The target is a serine protease from Bacilli, possibly a single domain of it, with the sequence: MDHLFINNVDVHKQIHSIKKEIRNLQEKMNHLEEQLSYLQQNCQHVFNETDLMRRCVKCHYTESLYY

The starting design is a minibinder of 94 residues: SNLKNLSEIELAAEAAAAAIAREYGRSPEDVAFTIHKRDEDGNIKVIVIMKDGEVYPFTVFADHLKKFLEKVLEKVDNISEELKEAIRKYLAAS

Modelled complex:
């Protein structure tokens, strides 16, 4: 029998609870990403451009440049 | 080891994180992680999350990816050698 740290049901439940909470946070994050995308898609963008990207000054939508 | 470590979307996300950090005067070490996905049109949506909680969404259009990666190599001075090599490998293959 391994005596270092044997199967602790409490530790196992804590790990399971943490994993569940991580999944819940990921789902909430996905929902917020969709809301952000929806709002940005409905903006009439006014872009400020730098050498790497352009950013809407109104909604902060940011994208790569073709050149 | 000789494993390919980064998919196209992962490479785009790493490059986007470097570009965002540079544009906002941040260190690459300030980046906590990215969230990334490919949309229906093949464009890569990245959210760059900094260790202090700042959040920077960024879209890499599918047809801009090669050019964007070239710009990151040229213009972002403080990216890791590993990321530089990953970008060079992608560009040589494309």
């Amino acid at each position: 029998m391994d005596h270092l740290f044997i199967n602790n049901v409490d530790v196992h439940k804590q790990i399971h609870s943490i994993k569940k909470e991580i999944r819940n946070l990921q789902e909430k994050m996905n929902h917020l990403e969709e809301q952000l995308s929806y709002l940005q898609q409905n903006c009439q963008h006014v872009f400020n451009e730098t050498d790497l990207m352009r950013r809407c000054v109104k909604c902060h939508y940011t994208e790569s440049l073709y050149y | 080891s000789n494993l390919k470590n980064l998919s196209e979307i992962e490479l785009a996300a790493e490059a986007a994180a470097a570009a965002i950090a540079r544009e906002y005067g941040r260190s690459p070490e300030d980046v906590a992680f990215t969230i990334h996905k490919r949309d229906e049109d093949g464009n890569i949506k990245v959210i760059v999350i900094m260790k202090d909680g700042e959040v920077y969404p960024f879209t890499v259009f599918a047809d801009h990816l090669k050019k964007f990666l070239e710009k990151v190599l040229e213009k972002v001075d403080n990216i890791s050698e590993e990321l530089k090599e990953a970008i060079r490998k992608y560009l040589a293959a494309s």

The site combines a target helix bearing Met29 and Glu33 with the strands and loops between target Thr50 and Tyr67. The binder's third strand pairs with the backbone of target Thr62 and Ser64, while its first two helices contact the neighbouring strands and loops. All structures and binding effects described here are computed rather than measured. Residues belong to the binder unless marked as the target's.

## Trial 1: position 47

With p.Ile47Arg, the binder may well bind the target less avidly, according to the prediction. Arginine keeps this second-strand position against target Glu33 and adds a salt bridge, but Pro57 loses contact with target Leu36, which may outweigh the new charge pair. Ile47 stays.

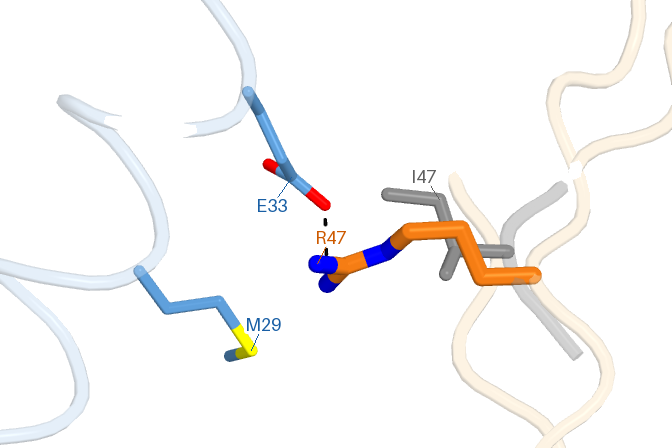
The p.Ile47Arg mutation, with the old side chain in gray, the new in orange, and target Met29 and Glu33 in blue. In every panel, a dashed line is a polar contact in that particular model; the discussion ignores those that don't recur across predictions.

## Trial 2: positions 23 and 60

Assessed with p.Glu23Tyr/p.Val60Ser, the binder is predicted to underperform the running best. Beforehand, first-helix Glu23 hydrogen-bonds to target Thr50 and rests against target Met53, while third-strand Val60 only grazes target Ser64. The variant cannot be placed reliably on the target, so its contacts are unknown. Both mutations are dropped.

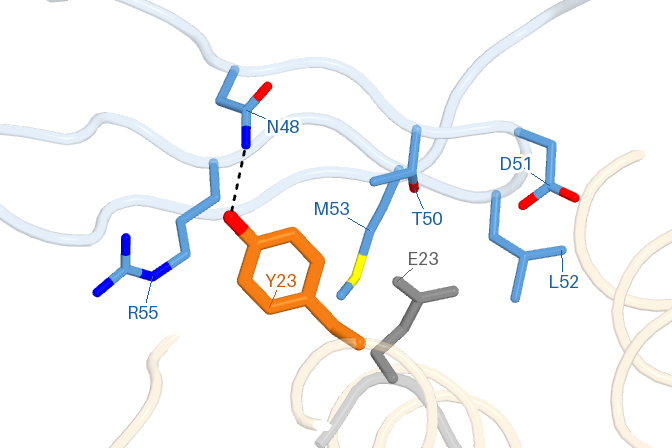
The p.Glu23Tyr mutation near target Thr50, Asp51, Leu52 and Met53.

## Trial 3: positions 24 and 68

The p.Tyr24Asp/p.Phe68Trp variant is expected to be better able to bind the target. In the first helix, Asp24 replaces a hydrogen bond to target Arg55 with a salt bridge. In the second, Trp68 still touches target Ser64, reaches target Leu65 and hydrogen-bonds to the backbone of target Leu52, using a ring NH that phenylalanine lacks. Either mutation could be responsible, and both are carried forward.

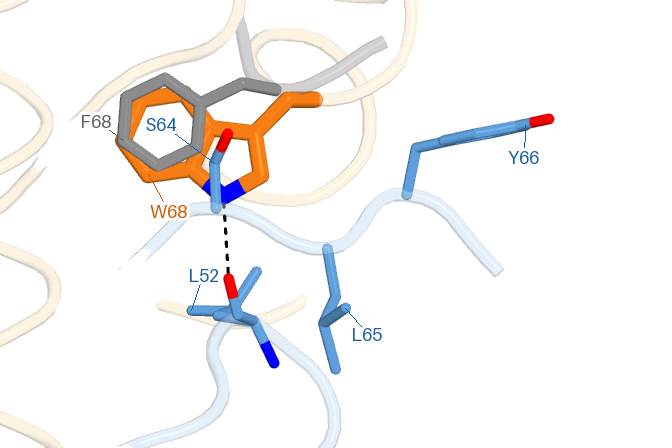
The p.Phe68Trp mutation among target Leu52, Ser64, Leu65 and Tyr66.

## Trial 4: position 35

The p.Ile35Asn substitution is roughly neutral with respect to predicted affinity. This first-strand position trades nonpolar contact with target Met29 for a hydrogen bond to target Glu33, apparently an even exchange. Ile35 is retained.

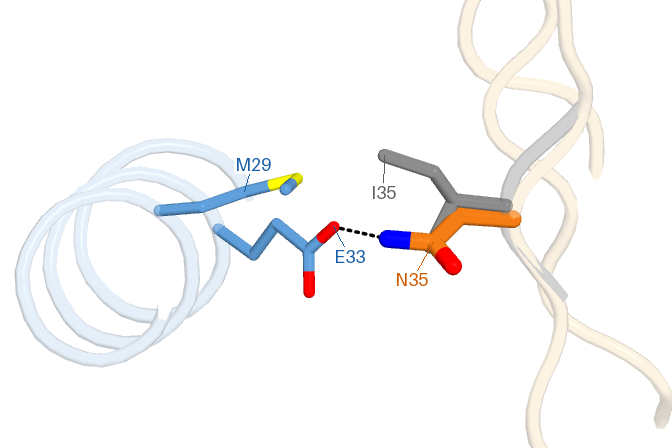
The p.Ile35Asn mutation beside target Met29 and Glu33.

## Trial 5: position 71

With p.Lys71Arg, the modelled binder may well bind much as before. Lys71, in the second helix, hydrogen-bonds to the backbones of target Asp51 and Tyr67. Arginine keeps only the first bond and packs less widely, although Val72 now meets target Leu52, perhaps compensating. Lys71 stays.

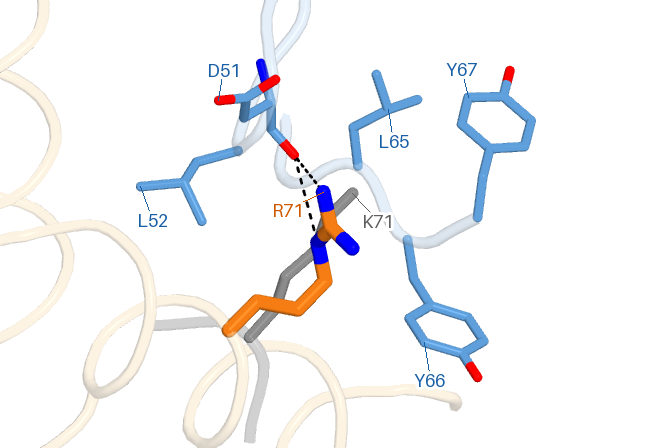
The p.Lys71Arg mutation with target Asp51, Leu52, Tyr66 and Tyr67.

## Trial 6: positions 64 and 68

Carrying p.His64Lys/p.Trp68Phe, the binder is computed to underperform the running best. Lys64 gives up histidine's hydrogen bonds to target Ser64 for one to the backbone of target Tyr66, and Phe68 cannot bond to target Leu52. The second helix plausibly loses anchorage through either change, and neither is kept.

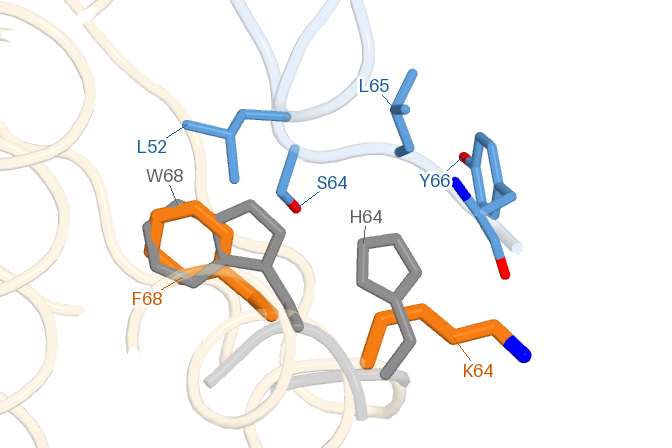
The p.His64Lys/p.Trp68Phe pair with target Leu52, Ser64, Leu65 and Tyr66.

## Trial 7: positions 47 and 56

The p.Ile47Gln/p.Tyr56Arg variant is predicted to be less able to bind the target. Gln47 loses most of isoleucine's contact with target Glu33. On the third strand, Arg56 brings a positive charge near target Arg55, whose salt bridge with Asp24 disappears. Lost packing and repulsion may both contribute, and the pair is discarded.

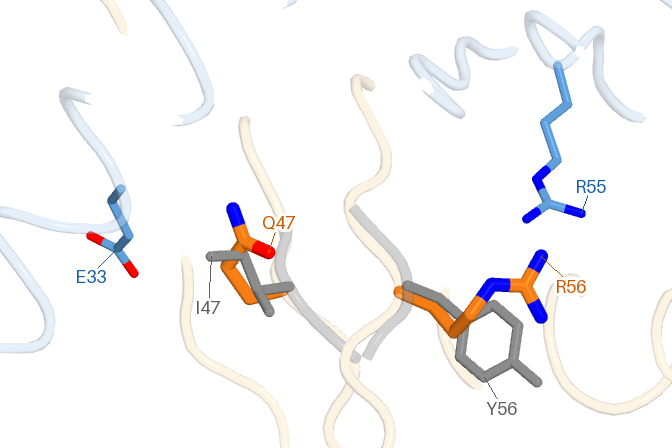
The p.Ile47Gln/p.Tyr56Arg pair with target Glu33 and Arg55.

## Trial 8: position 75

The p.Lys75Phe substitution reduces predicted affinity. Either side chain at this second-helix position lies against target Asp51 and Leu52, but with phenylalanine present, Lys71 stops packing against them. Removing a positive charge near an aspartate may also be costly. Lys75 remains.

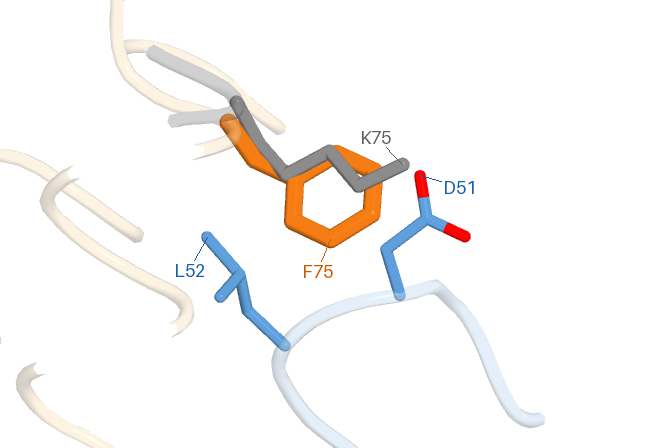
The p.Lys75Phe mutation beside target Asp51 and Leu52.

## Trial 9: positions 24 and 58

With p.Asp24Tyr/p.Phe58Ile, the binder is expected to bind about as before. Tyr24 returns to a hydrogen bond with target Arg55. In the third strand, Ile58 preserves phenylalanine's contacts with target Met53, Thr62 and Glu63 but misses target Ser64. Ile20 gains contact with target Met53, possibly offsetting the losses. Neither mutation is adopted.

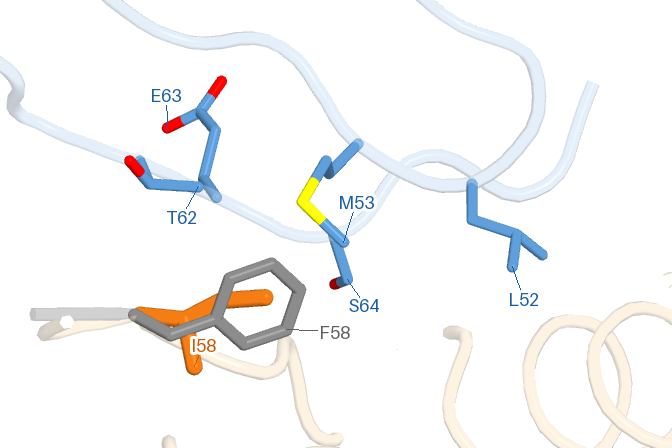
The p.Phe58Ile mutation among target Met53, Thr62, Glu63 and Ser64.

## Trial 10: positions 19 and 20

Assessed with p.Ala19Ser/p.Ile20Met, the binder falls short of the running best in predicted binding. Both first-helix residues previously just brush the target. Ser19 still does, whereas Met20 reaches target Thr62. Pro57 gains a backbone hydrogen bond to that threonine, but His64 loses its bond to the backbone of target Ser64. These mixed changes do not clearly explain the result. The pair is dropped.

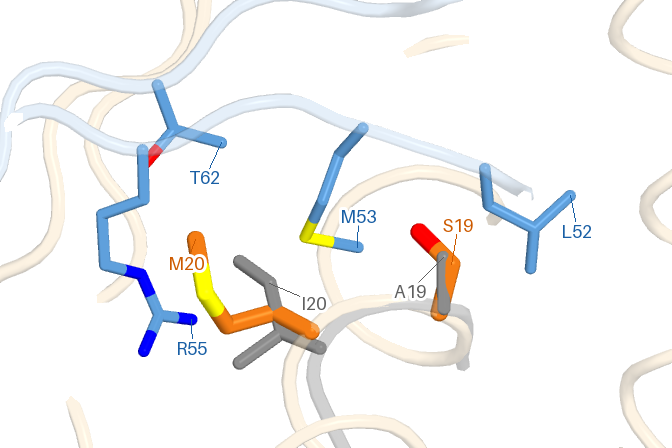
The p.Ala19Ser/p.Ile20Met pair with target Leu52, Met53, Arg55 and Thr62.

## Trial 11: positions 47 and 71

The p.Ile47Glu/p.Lys71Arg variant is predicted to be far less able to bind the target. Glu47 sets a negative charge against target Glu33, and Arg71 loses both of lysine's bonds to the target backbone. Because p.Lys71Arg alone is about neutral, repulsion at position 47 is the likelier cause. Neither is kept.

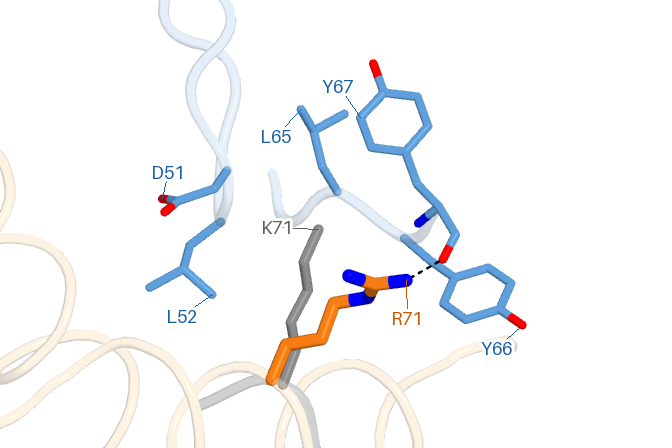
The p.Lys71Arg mutation near target Asp51, Leu52, Tyr66 and Tyr67.

## Trial 12: positions 35 and 78

The p.Ile35Phe/p.Asn78Met double substitution enhances predicted affinity. Phe35 extends isoleucine's contact with target Met29 to target Asn30, and nearby Lys37 gains a hydrogen bond to that asparagine and a salt bridge with target Glu33. Loop residue 78 has no lasting target contact in either form, which points to the aromatic ring, although it is not tested alone. Both mutations enter the running best.

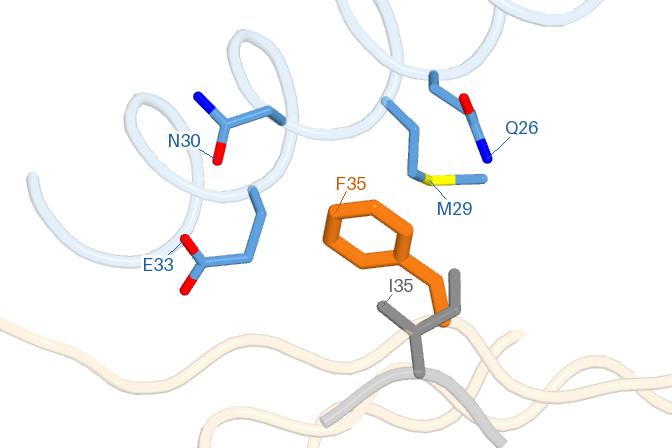
The p.Ile35Phe mutation with target Gln26, Met29, Asn30 and Glu33.

## Trial 13: position 29

With p.Glu29Asp, the modelled binder may well bind much as before. This loop residue shortens but keeps its charge, and neither form steadily engages the target. Glu29 stays.

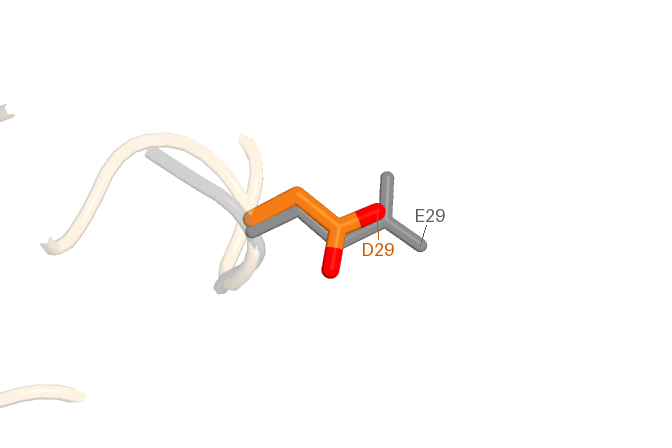
The p.Glu29Asp mutation, with no target residue near enough to draw.

## Trial 14: positions 47 and 61

Carrying p.Ile47Leu/p.Phe61Trp, the binder is computed to perform like the running best. Leu47 rests against target Glu33 as isoleucine does, though Lys45 stops packing there. Trp61, in the loop after the third strand, keeps phenylalanine's contacts and adds a hydrogen bond to target Glu63, without evident net benefit. Neither is adopted.

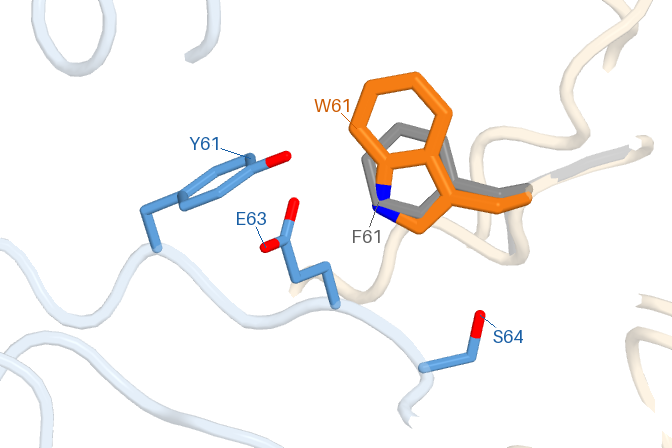
The p.Phe61Trp mutation beside target Tyr61, Glu63 and Ser64.

## Trial 15: position 61

The p.Phe61Pro variant is expected to be better able to bind the target. Proline still touches target Glu63 but, lacking an amide hydrogen, forfeits the backbone bond to target Ser64. Packing shifts nearby: Thr59 meets target Tyr61 and Val60 meets target Ser64, while Phe58 and Thr59 leave target Glu63. Proline's rigidity may hold the loop in a favorable shape, though the contacts alone do not establish this. The mutation is carried forward.

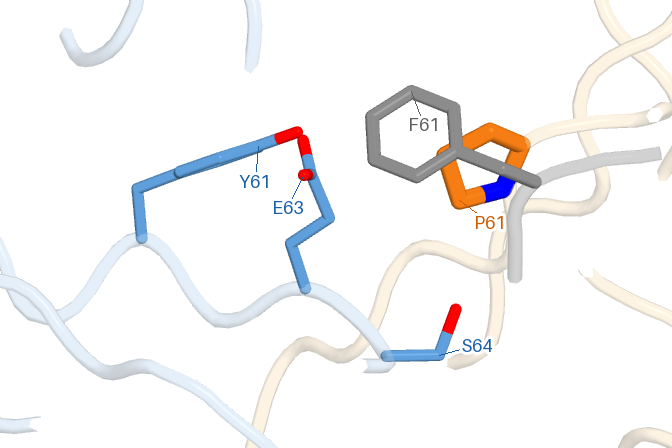
The p.Phe61Pro mutation beside target Tyr61, Glu63 and Ser64.

## Trial 16: positions 35 and 59

The p.Phe35Met/p.Thr59His double substitution reduces predicted affinity. Phe35 by now covers target Met29, Asn30 and Glu33, whereas Met35 touches only the first, and Lys37 loses its bonds to target Asn30 and Glu34. His59 preserves threonine's strand pairing, so position 35 is the more plausible cause, though unproven. Both mutations are discarded.

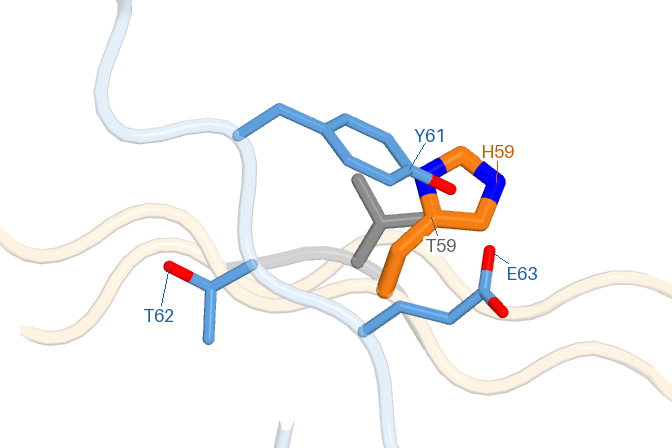
The p.Thr59His mutation with target Tyr61, Thr62 and Glu63.

## Trial 17: position 58

With p.Phe58Arg, the binder is predicted to bind far less avidly. Phe58 lies against target Met53, Thr62 and Ser64, while the arginine variant yields no dependable model of the complex. Since isoleucine appears tolerated in trial 9, the likely problem is a charge in a closely packed position. Phe58 stays.

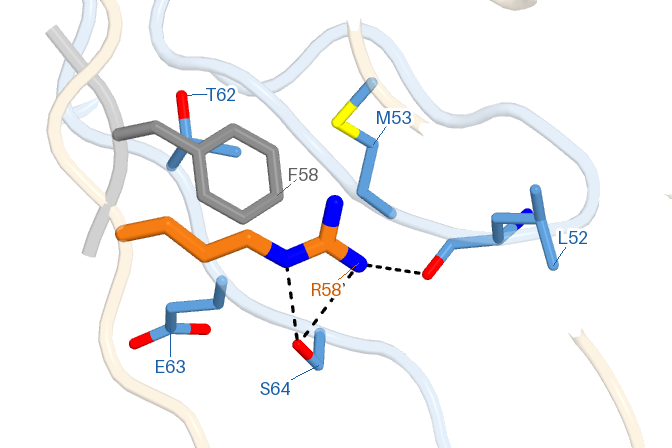
The p.Phe58Arg mutation among target Met53, Thr62, Glu63 and Ser64.

## The resulting design and the target's preferences

The overall best design carries p.Tyr24Asp/p.Ile35Phe/p.Phe61Pro/p.Phe68Trp/p.Asn78Met. Its interface is modelled with confidence, and it is predicted to bind far better than the starting design. Its sequence is: SNLKNLSEIELAAEAAAAAIAREDGRSPEDVAFTFHKRDEDGNIKVIVIMKDGEVYPFTVPADHLKKWLEKVLEKVDMISEELKEAIRKYLAAS

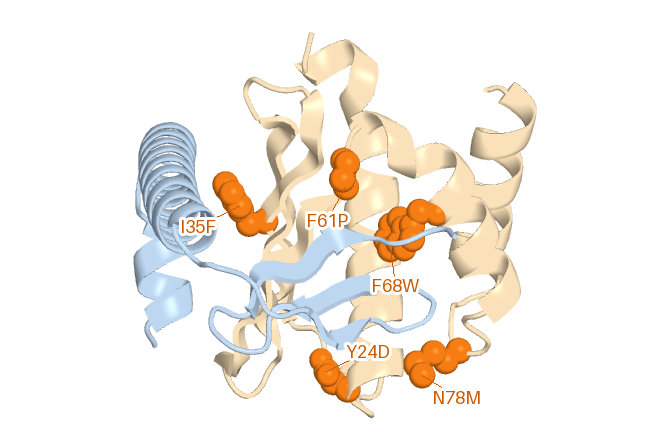
The final complex, with the target in pale blue, the binder in pale orange and side chains that differ from the start as orange spheres.

The predictions favor a binder that pairs its backbone at position 59 with target Thr62 and Ser64, flanked by a nonpolar side chain at 58 and proline at 61. Against the target helix, they favor an aromatic ring at 35 and a branched aliphatic residue at 47, leaving Lys37 and Lys45 to form the salt bridges. In the binder's second helix, His64, Trp68 and Lys71 supply hydrogen bonds to the target backbone, and lysine is preferred to phenylalanine at 75. In the first helix, Arg22, Glu23 and Asp24 complement target Asp51, Thr50 and Arg55, respectively, although tyrosine also appears tolerable at 24.

The predictions disfavor arginine at 58, charge at 47, especially negative charge, and probably a positive residue beside target Arg55. They also suggest judging an added hydrogen bond or salt bridge by what it displaces, since it does not by itself ensure better predicted binding.